# Design review: a nanobody against a Planctomycetaceae ThiS family protein

The surface this nanobody covers is a set of β-strands, with their neighbouring loops and a short helix, on a ThiS family protein from Planctomycetaceae. All structures here are computed, and each verdict on binding rests on a predicted interface, not a measurement.

The target sequence, possibly one domain of the protein: MPRVFIPPHVRRLVDGQKQIEVEGSTVEKLVSNLDAQYPGVREVLCLDGALKPGLAVAVDGSMSNRGLHQSVKQESEVHFLPAVGGG

The starting nanobody (VHH): QVQLQESGGGLVQAGGSLKLSCTASGLDFDYFGMGWFRQIARKKREFVASINADGTRTNYLDSVKGRFIISRDDAKNTLYLQMNSLKPEDTAVYYCAALLSSLSYPGPGRVAYWGQGTQVTVSS

Co-folded model of the target and the binder:
């Protein structure tokens, strides 16, 4: 199963877990399956069918410009990060 | 604000040792793998060493293996690099890095956050 790294602002919704193994072949499916298990996760990560403005996703260490449509492999590591550089 | 602050750099004679530290703030230290990169003048930053988030796997640049030891202390939010048997070729600015992946030999594009760098100079 893909491993989703839970950012700090989401951890309260997932019982304080830092990493969760979740089924899904895309970032969207991972978020949906997380939300089904831990209600509220989709609302924190997404707005209007996309990742929230200023939120990006990295899969296997590569930043994605596909957002929720980004494909993931069975053993992928998925990180959510602020999209803005230069901080 | 995320901040990675390196310390412990300086001037040392060849064959000597230094220990670098990197203290992290504004991030959850155990969310990330951690690593050290170095930049020799006019060259790209090169990978030196990494340690995964739970501390169970380490990777090293071949030319430093056996001489450098990466470690982390999650209670202190601190990453270390023990550098032994230093050579003039090790002269560089050393950067602490928070990593997006546990993969071996991550390139600079796989780094979430960079430190400011600390100069290490090895004289003959």
């Amino acid at each position: 199963m893909p491993r989703v790294f839970i950012p700090p602002h989401v951890r309260r919704l997932v019982d304080g877990q830092k990493q969760i193994e979740v089924e899904g072949s895309t970032v969207e499916k991972l978020v949906s399956n997380l939300d089904a298990q831990y209600p509220g996760v989709r609302e924190v990560l997404c707005l209007d069918g996309a990742l929230k403005p200023g939120l990006a996703v990295a899969v296997d260490g590569s930043m994605s410009n596909r957002g929720l449509h980004q494909s993931v492999k069975q053993e992928s590591e998925v990180h959510f990060l602020p999209a803005v550089g230069g901080g | 604000q995320v901040q990675l602050q390196e310390s412990g750099g300086g001037l040392v004679q060849a064959g000597g040792s230094l220990k670098l530290s990197c203290t992290a703030s504004g991030l959850d230290f155990d969310y990330f793998g951690m690593g050290w990169f170095r930049q020799i003048a006019r060259k790209k930053r090169e990978f030196v060493a990494s340690i995964n988030a739970d501390g169970t796997r380490t990777n090293y640049l071949d030319s430093v293996k056996g001489r450098f030891i990466i470690s982390r202390d999650d209670a202190k939010n601190t990453l270390y690099l023990q550098m032994n048997s230093l050579k003039p070729e090790d002269t560089a600015v050393y950067y602490c890095a928070a990593l997006l992946s546990s993969l071996s030999y991550p390139g600079p594009g796989r780094v979430a956050y960079w430190g400011q760098g600390t100069q290490v100079t090895v004289s003959s």

Numbering runs sequentially along each chain and follows no antibody scheme. At the start, the binder's CDR1 meets the target's F5 to P7, R11, K18 and H79, while CDR3 lies across the target's D60 to S62 loop and the strand bearing E77, H79 and L81. Each mutant is made from, and compared with, the best design so far, called the working design.

## The central strands and the G61 loop

What Y31T in CDR1 does to predicted binding is weaken it. The binder's Y31 rests against target F5, I6, P7 and H79 and hydrogen-bonds to the F5 backbone. The mutant cannot be placed reliably, but threonine is probably too short to do either job.

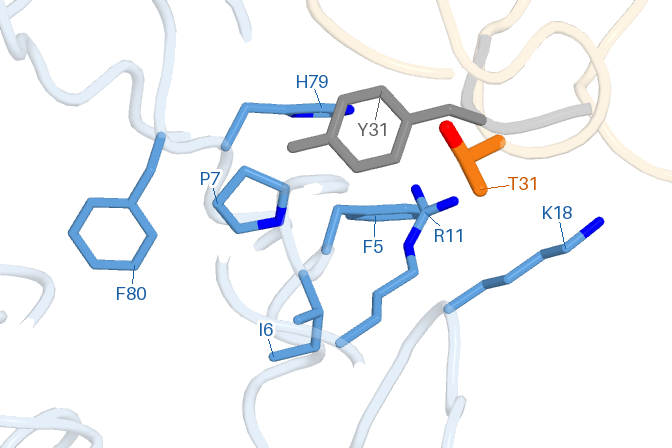
Y31T, with the old side chain gray, the new one orange and target residues, including F5, I6, P7 and H79, blue. Only one of the repeated predictions is pictured each time, with dashes for its possible hydrogen bonds; only those that persist from model to model count as bonds in the text.

Predicted affinity after L100Y and R110E, both in CDR3, stands below that of the working design. Binder L100 sits against target G61, H79 and L81, with a backbone hydrogen bond to H79. Binder R110 lies over target G61 and bonds to S62 and the D60 backbone. The mutant's pose is uncertain, and either a bulky ring at 100 or a negative charge near target D60 could be responsible.

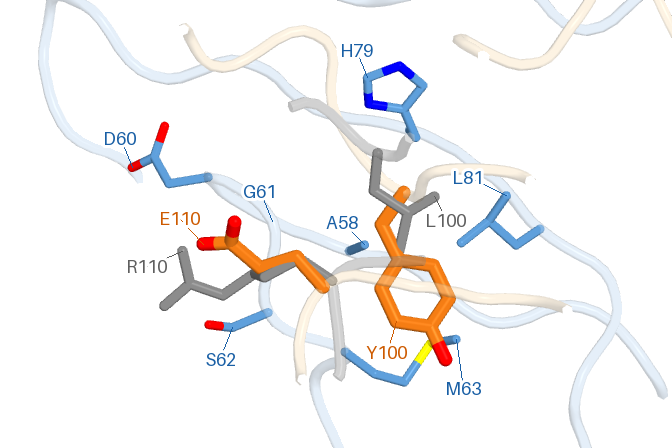
L100Y and R110E beside target D60, G61, S62, H79 and L81.

With S102T in CDR3, the complex is expected to form about as readily, and serine stays. Binder S102 hydrogen-bonds to target E77 through both backbone and side chain. Threonine keeps a hydroxyl and might do likewise, though the model is too unsure of the pose to show it.

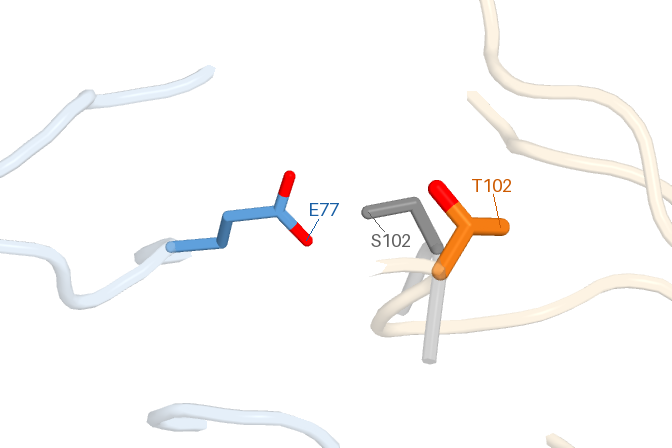
S102T beside target E77.

The binder with Y113P in CDR3 is a weaker predicted hit than the working design. Its Y113 only grazes target L81 and P82, so lost contact explains little, and the mutant has no dependable pose. Proline restricts the backbone and removes an amide hydrogen, which may disturb the base of the loop.

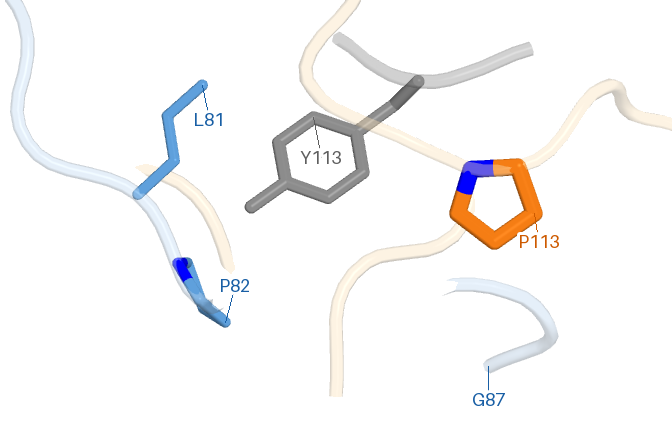
Y113P laid onto the earlier design's pose, near target L81, P82 and G87.

## The short helix

With D28E in CDR1, the binder's modelled hold on the target stays about the same, and the change is not kept. Binder D28 forms a salt bridge with target R11, whereas the longer glutamate leans on target P8. The bridge appears to be replaceable.

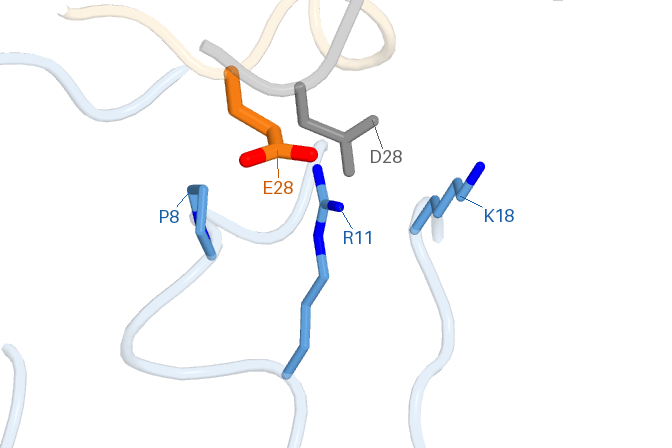
D28E near target P8, R11 and K18.

Predicted binding after D28W improves greatly, and this mutant becomes the working design. In place of the salt bridge to target R11, the tryptophan lies against target P7, P8, H9, L81 and P82. Proline rings and leucine offer nonpolar surfaces that suit a broad indole, which probably explains why it achieves what glutamate does not. Elsewhere, binder Y31 gains contact with target F80, and binder L100 loses its backbone bond to target H79.

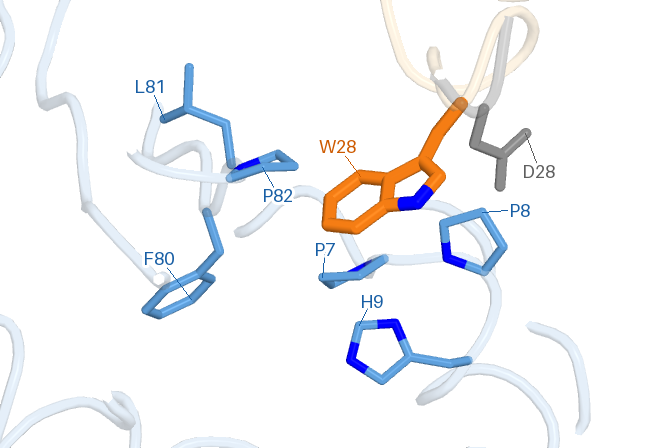
D28W, with the earlier binder laid onto the mutant's pose, among target P7, P8, H9, L81 and P82.

## CDR3 between the G61 loop and E77

What R110N and Y113N together do to computed binding is leave it much as it is, so neither is kept. Binder R110 covers target G61 and bonds to the D60 backbone, while asparagine bonds to the G61 backbone instead. Binder Y113, which in this working design touches target L81 and bonds to the P82 backbone, gives way to a residue with no lasting contact. Binder L100 regains its bond to target H79. Neither long side chain seems essential, although the two effects could offset each other.

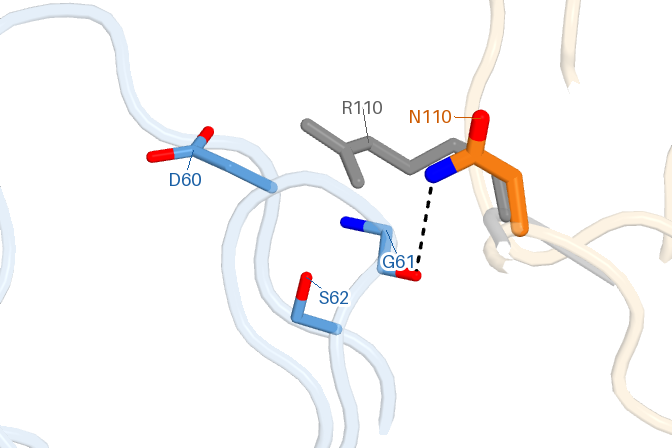
R110N beside target D60, G61 and S62.

Predicted affinity after L103N in CDR3 stands level with that of the working design, which keeps its leucine. Neither residue makes a persistent contact with the target. Binder Y113 picks up target V84 and binder S102 loses its backbone bond to target E77, with no evident net effect.

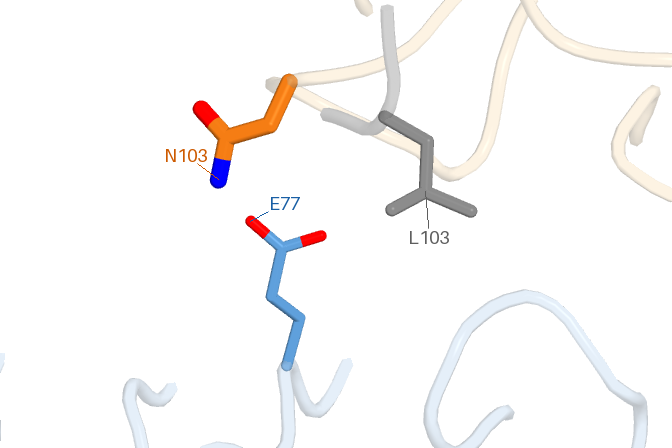
L103N near target E77.

With S102T, now alongside W28, the complex is again expected to form as readily, and serine remains. Threonine keeps the side-chain hydrogen bond to target E77 but not the backbone one, while binder Y113 gains contact with target V84. The extra methyl group brings no apparent advantage.

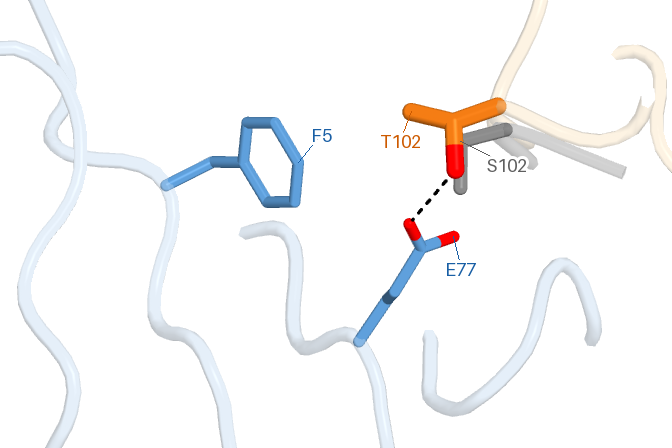
S102T near target F5 and E77.

The binder with L100H is a far weaker predicted hit than the working design. Here its L100 nestles against target A58, G61 and H79 and shares a main-chain hydrogen bond with G61. No trustworthy pose emerges for histidine, but a flat, polar ring is plausibly a poor substitute for a branched aliphatic side chain in this spot.

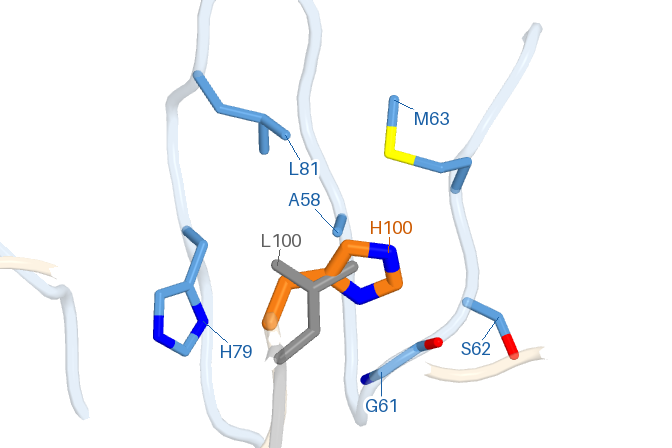
L100H among target A58, G61, M63, H79 and L81.

Provided S101I is present in CDR3, the binder's hold is predicted to tighten, and the change is carried forward. Serine only brushes target E77 and H79, whereas isoleucine rests on target D60. Binder L100 recovers its backbone bond to target H79, and binder R110 bonds to target S62. The larger, β-branched side chain may both add contact and steady its neighbours.

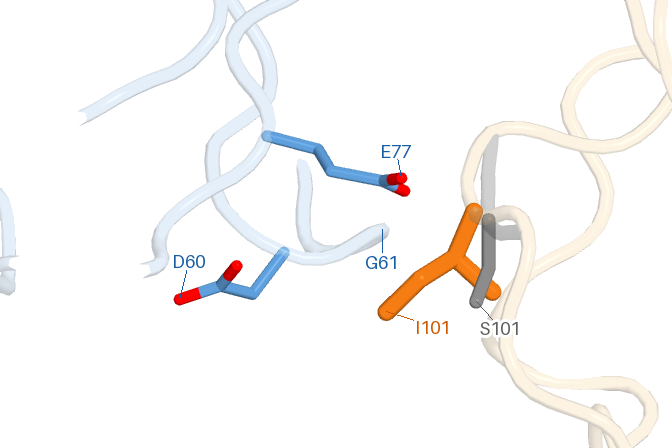
S101I near target D60, G61 and E77.

Modelled binding after S102T, this time next to I101, deteriorates. Threonine keeps both hydrogen bonds to target E77 and adds packing against F5 and E77, so its own contacts do not explain the result. Binder R110 loses its bond to target S62, which may reflect a shift in the loop.

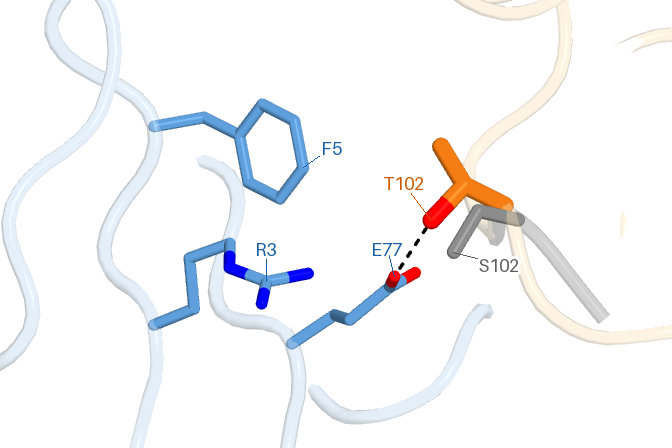
S102T near target R3, F5 and E77.

What L103N and R110T together do to predicted binding is strengthen it, and both enter the working design. Binder N103 now touches target E77, where leucine has no stable contact. Binder T110 stays on target G61 but gives up arginine's bonds to D60 and S62, and the backbone of binder L100 trades its bond to target H79 for one to G61. L103N alone is neutral on an earlier design, but that does not establish which change matters here.

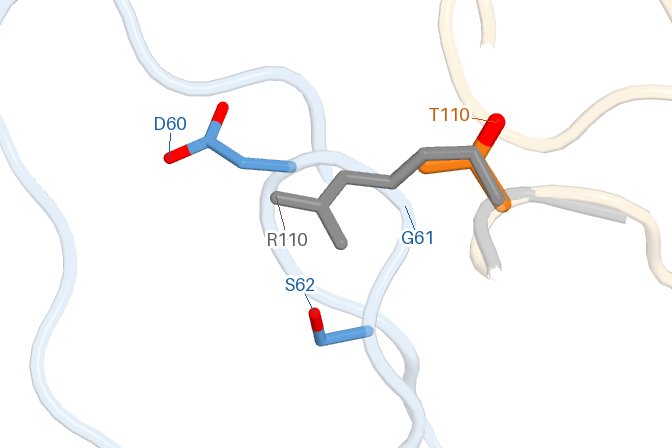
R110T beside target D60, G61 and S62.

Computed affinity after S102D and T110Q stands above that of the working design, and both are kept. Binder D102 loses serine's side-chain bond to target E77, retains the backbone one and meets target F5. Binder Q110 still covers target G61 and also reaches the D60 backbone with a hydrogen bond. Binder L100 adds contact with target M63 and a backbone bond to H79, and binder N103 adds a backbone bond to target E77. The gain may come from better seating of the whole loop, and neither change can take sole credit.

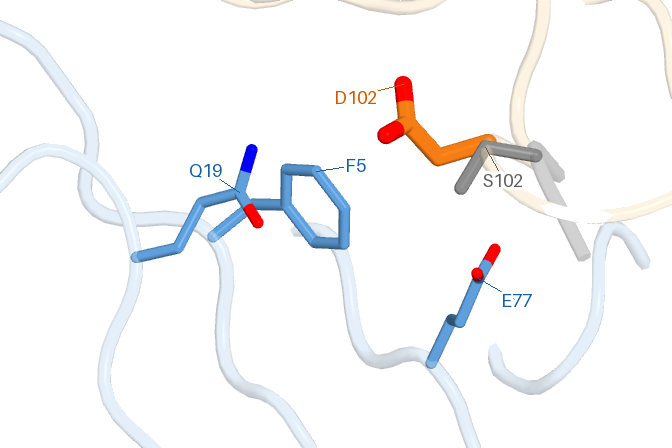
S102D near target F5, Q19 and E77.

## The surface around H79

With L100P and Q110H, the complex is expected to form less readily. Proline keeps target A58 and H79, including the backbone bond to H79, but lacks leucine's contacts with G61, M63 and L81. Histidine covers target G61 without glutamine's bond to D60.

The effects spread. Binder D102 gains a salt bridge to target R3 but sits close to the like-charged E77, and binder F32 meets target L81. Binder D30 loses its salt bridge to target K18, binder I101 its contact with target D60, and binder N103 a hydrogen bond to target E77. These losses probably outweigh the gains, though they cannot be divided between the two changes.

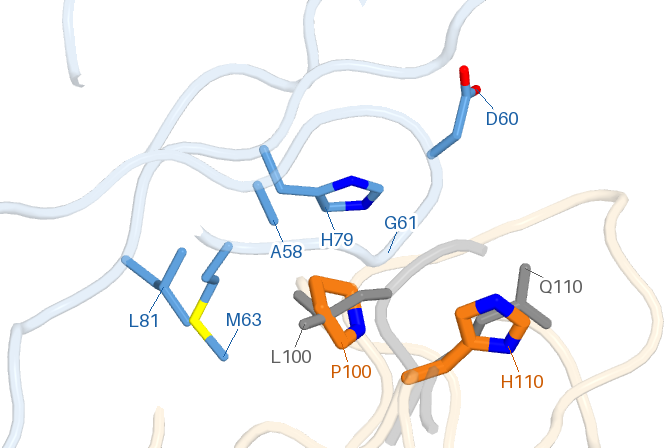
L100P and Q110H among target A58, D60, G61, M63, H79 and L81.

The binder with Y31N and D102I is a far weaker predicted hit than the working design. Its Y31 bonds to the backbones of target F5 and F80 and lies against F5, I6, P7 and H79, while its D102 touches target F5 and bonds to E77. The mutant's placement is unresolved. Losing the aromatic ring is a likely cause, given Y31T, but isoleucine may contribute.

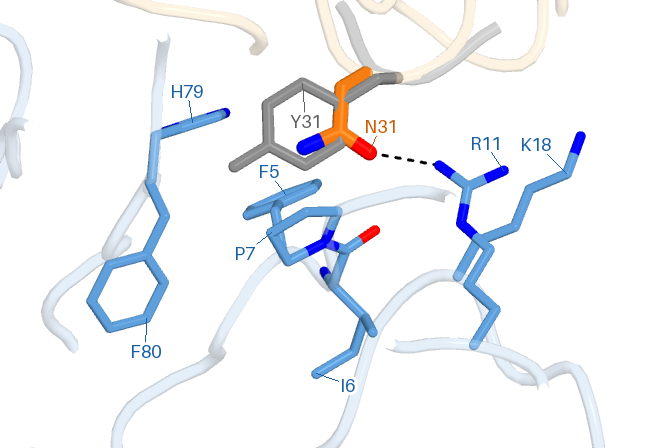
Y31N among target F5, I6, P7, H79 and F80.

With L100Y and Y113M present, the binder's hold is predicted to loosen greatly. Binder Y100 keeps target A58, G61 and L81 and the backbone bond to H79, but loses leucine's packing against M63 and H79 and its bond to G61. Binder M113 lacks even tyrosine's light touch on target L81 and P82. Binder Q110 leaves target D60 and G61, and target L81 loses binder W28 while gaining binder F32. The larger ring at 100 may displace its neighbours, although L100Y is never tested alone.

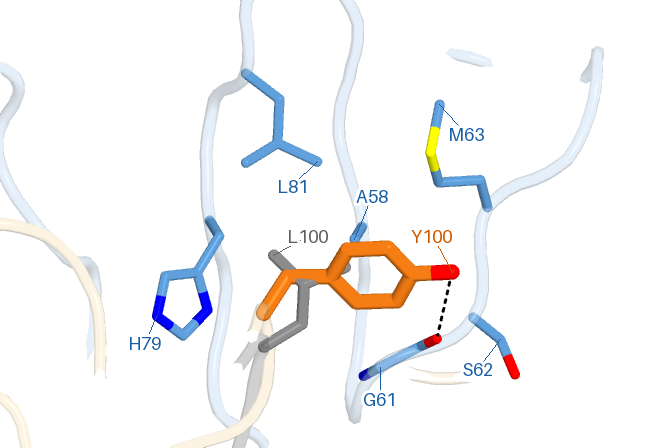
L100Y among target A58, G61, M63, H79 and L81.

## The whole interface

The best design carries D28W, S101I, S102D, L103N and R110Q. It is predicted to bind far better than the starting nanobody, and its interface is modelled with confidence.

Its sequence: QVQLQESGGGLVQAGGSLKLSCTASGLWFDYFGMGWFRQIARKKREFVASINADGTRTNYLDSVKGRFIISRDDAKNTLYLQMNSLKPEDTAVYYCAALLIDNSYPGPGQVAYWGQGTQVTVSS

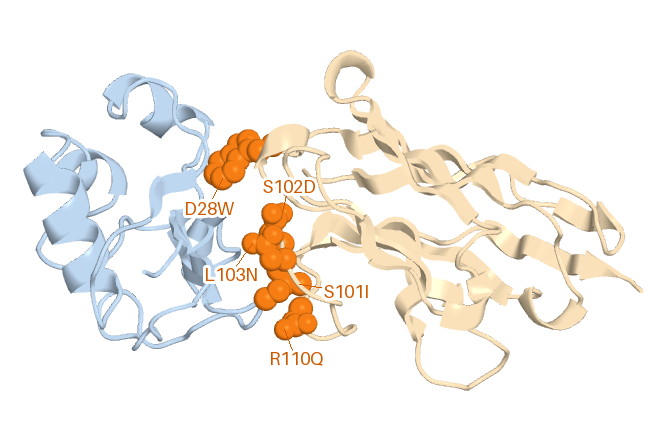
The whole final complex, with the target pale blue, the binder pale orange and the side chains that differ from the start as orange spheres.

In CDR1, the predictions favor large aromatic side chains. Tryptophan at binder position 28 covers target P7, P8, H9, L81 and P82 and gives the largest predicted gain. Tyrosine at 31 combines packing with hydrogen bonds to the backbones of target F5 and F80. Binder D30 pairs with target R11 and K18, although its contribution is untested.

In CDR3, they favor leucine at 100, against target A58, G61, M63, H79 and L81, and isoleucine at 101, against target D60 and E77. Polar residues complete the loop: binder D102 and N103 hydrogen-bond to target E77, largely through their backbones, and binder Q110 reaches the backbone of target D60. These polar choices arrive in paired changes, so their individual worth is less certain, but position 110 does not appear to need a positive charge.

The predictions argue against small polar residues at binder position 31, histidine at 100 and proline at 113. Tyrosine and proline at 100 are also suspect, on the evidence of paired changes, and threonine at 102 is neutral at best.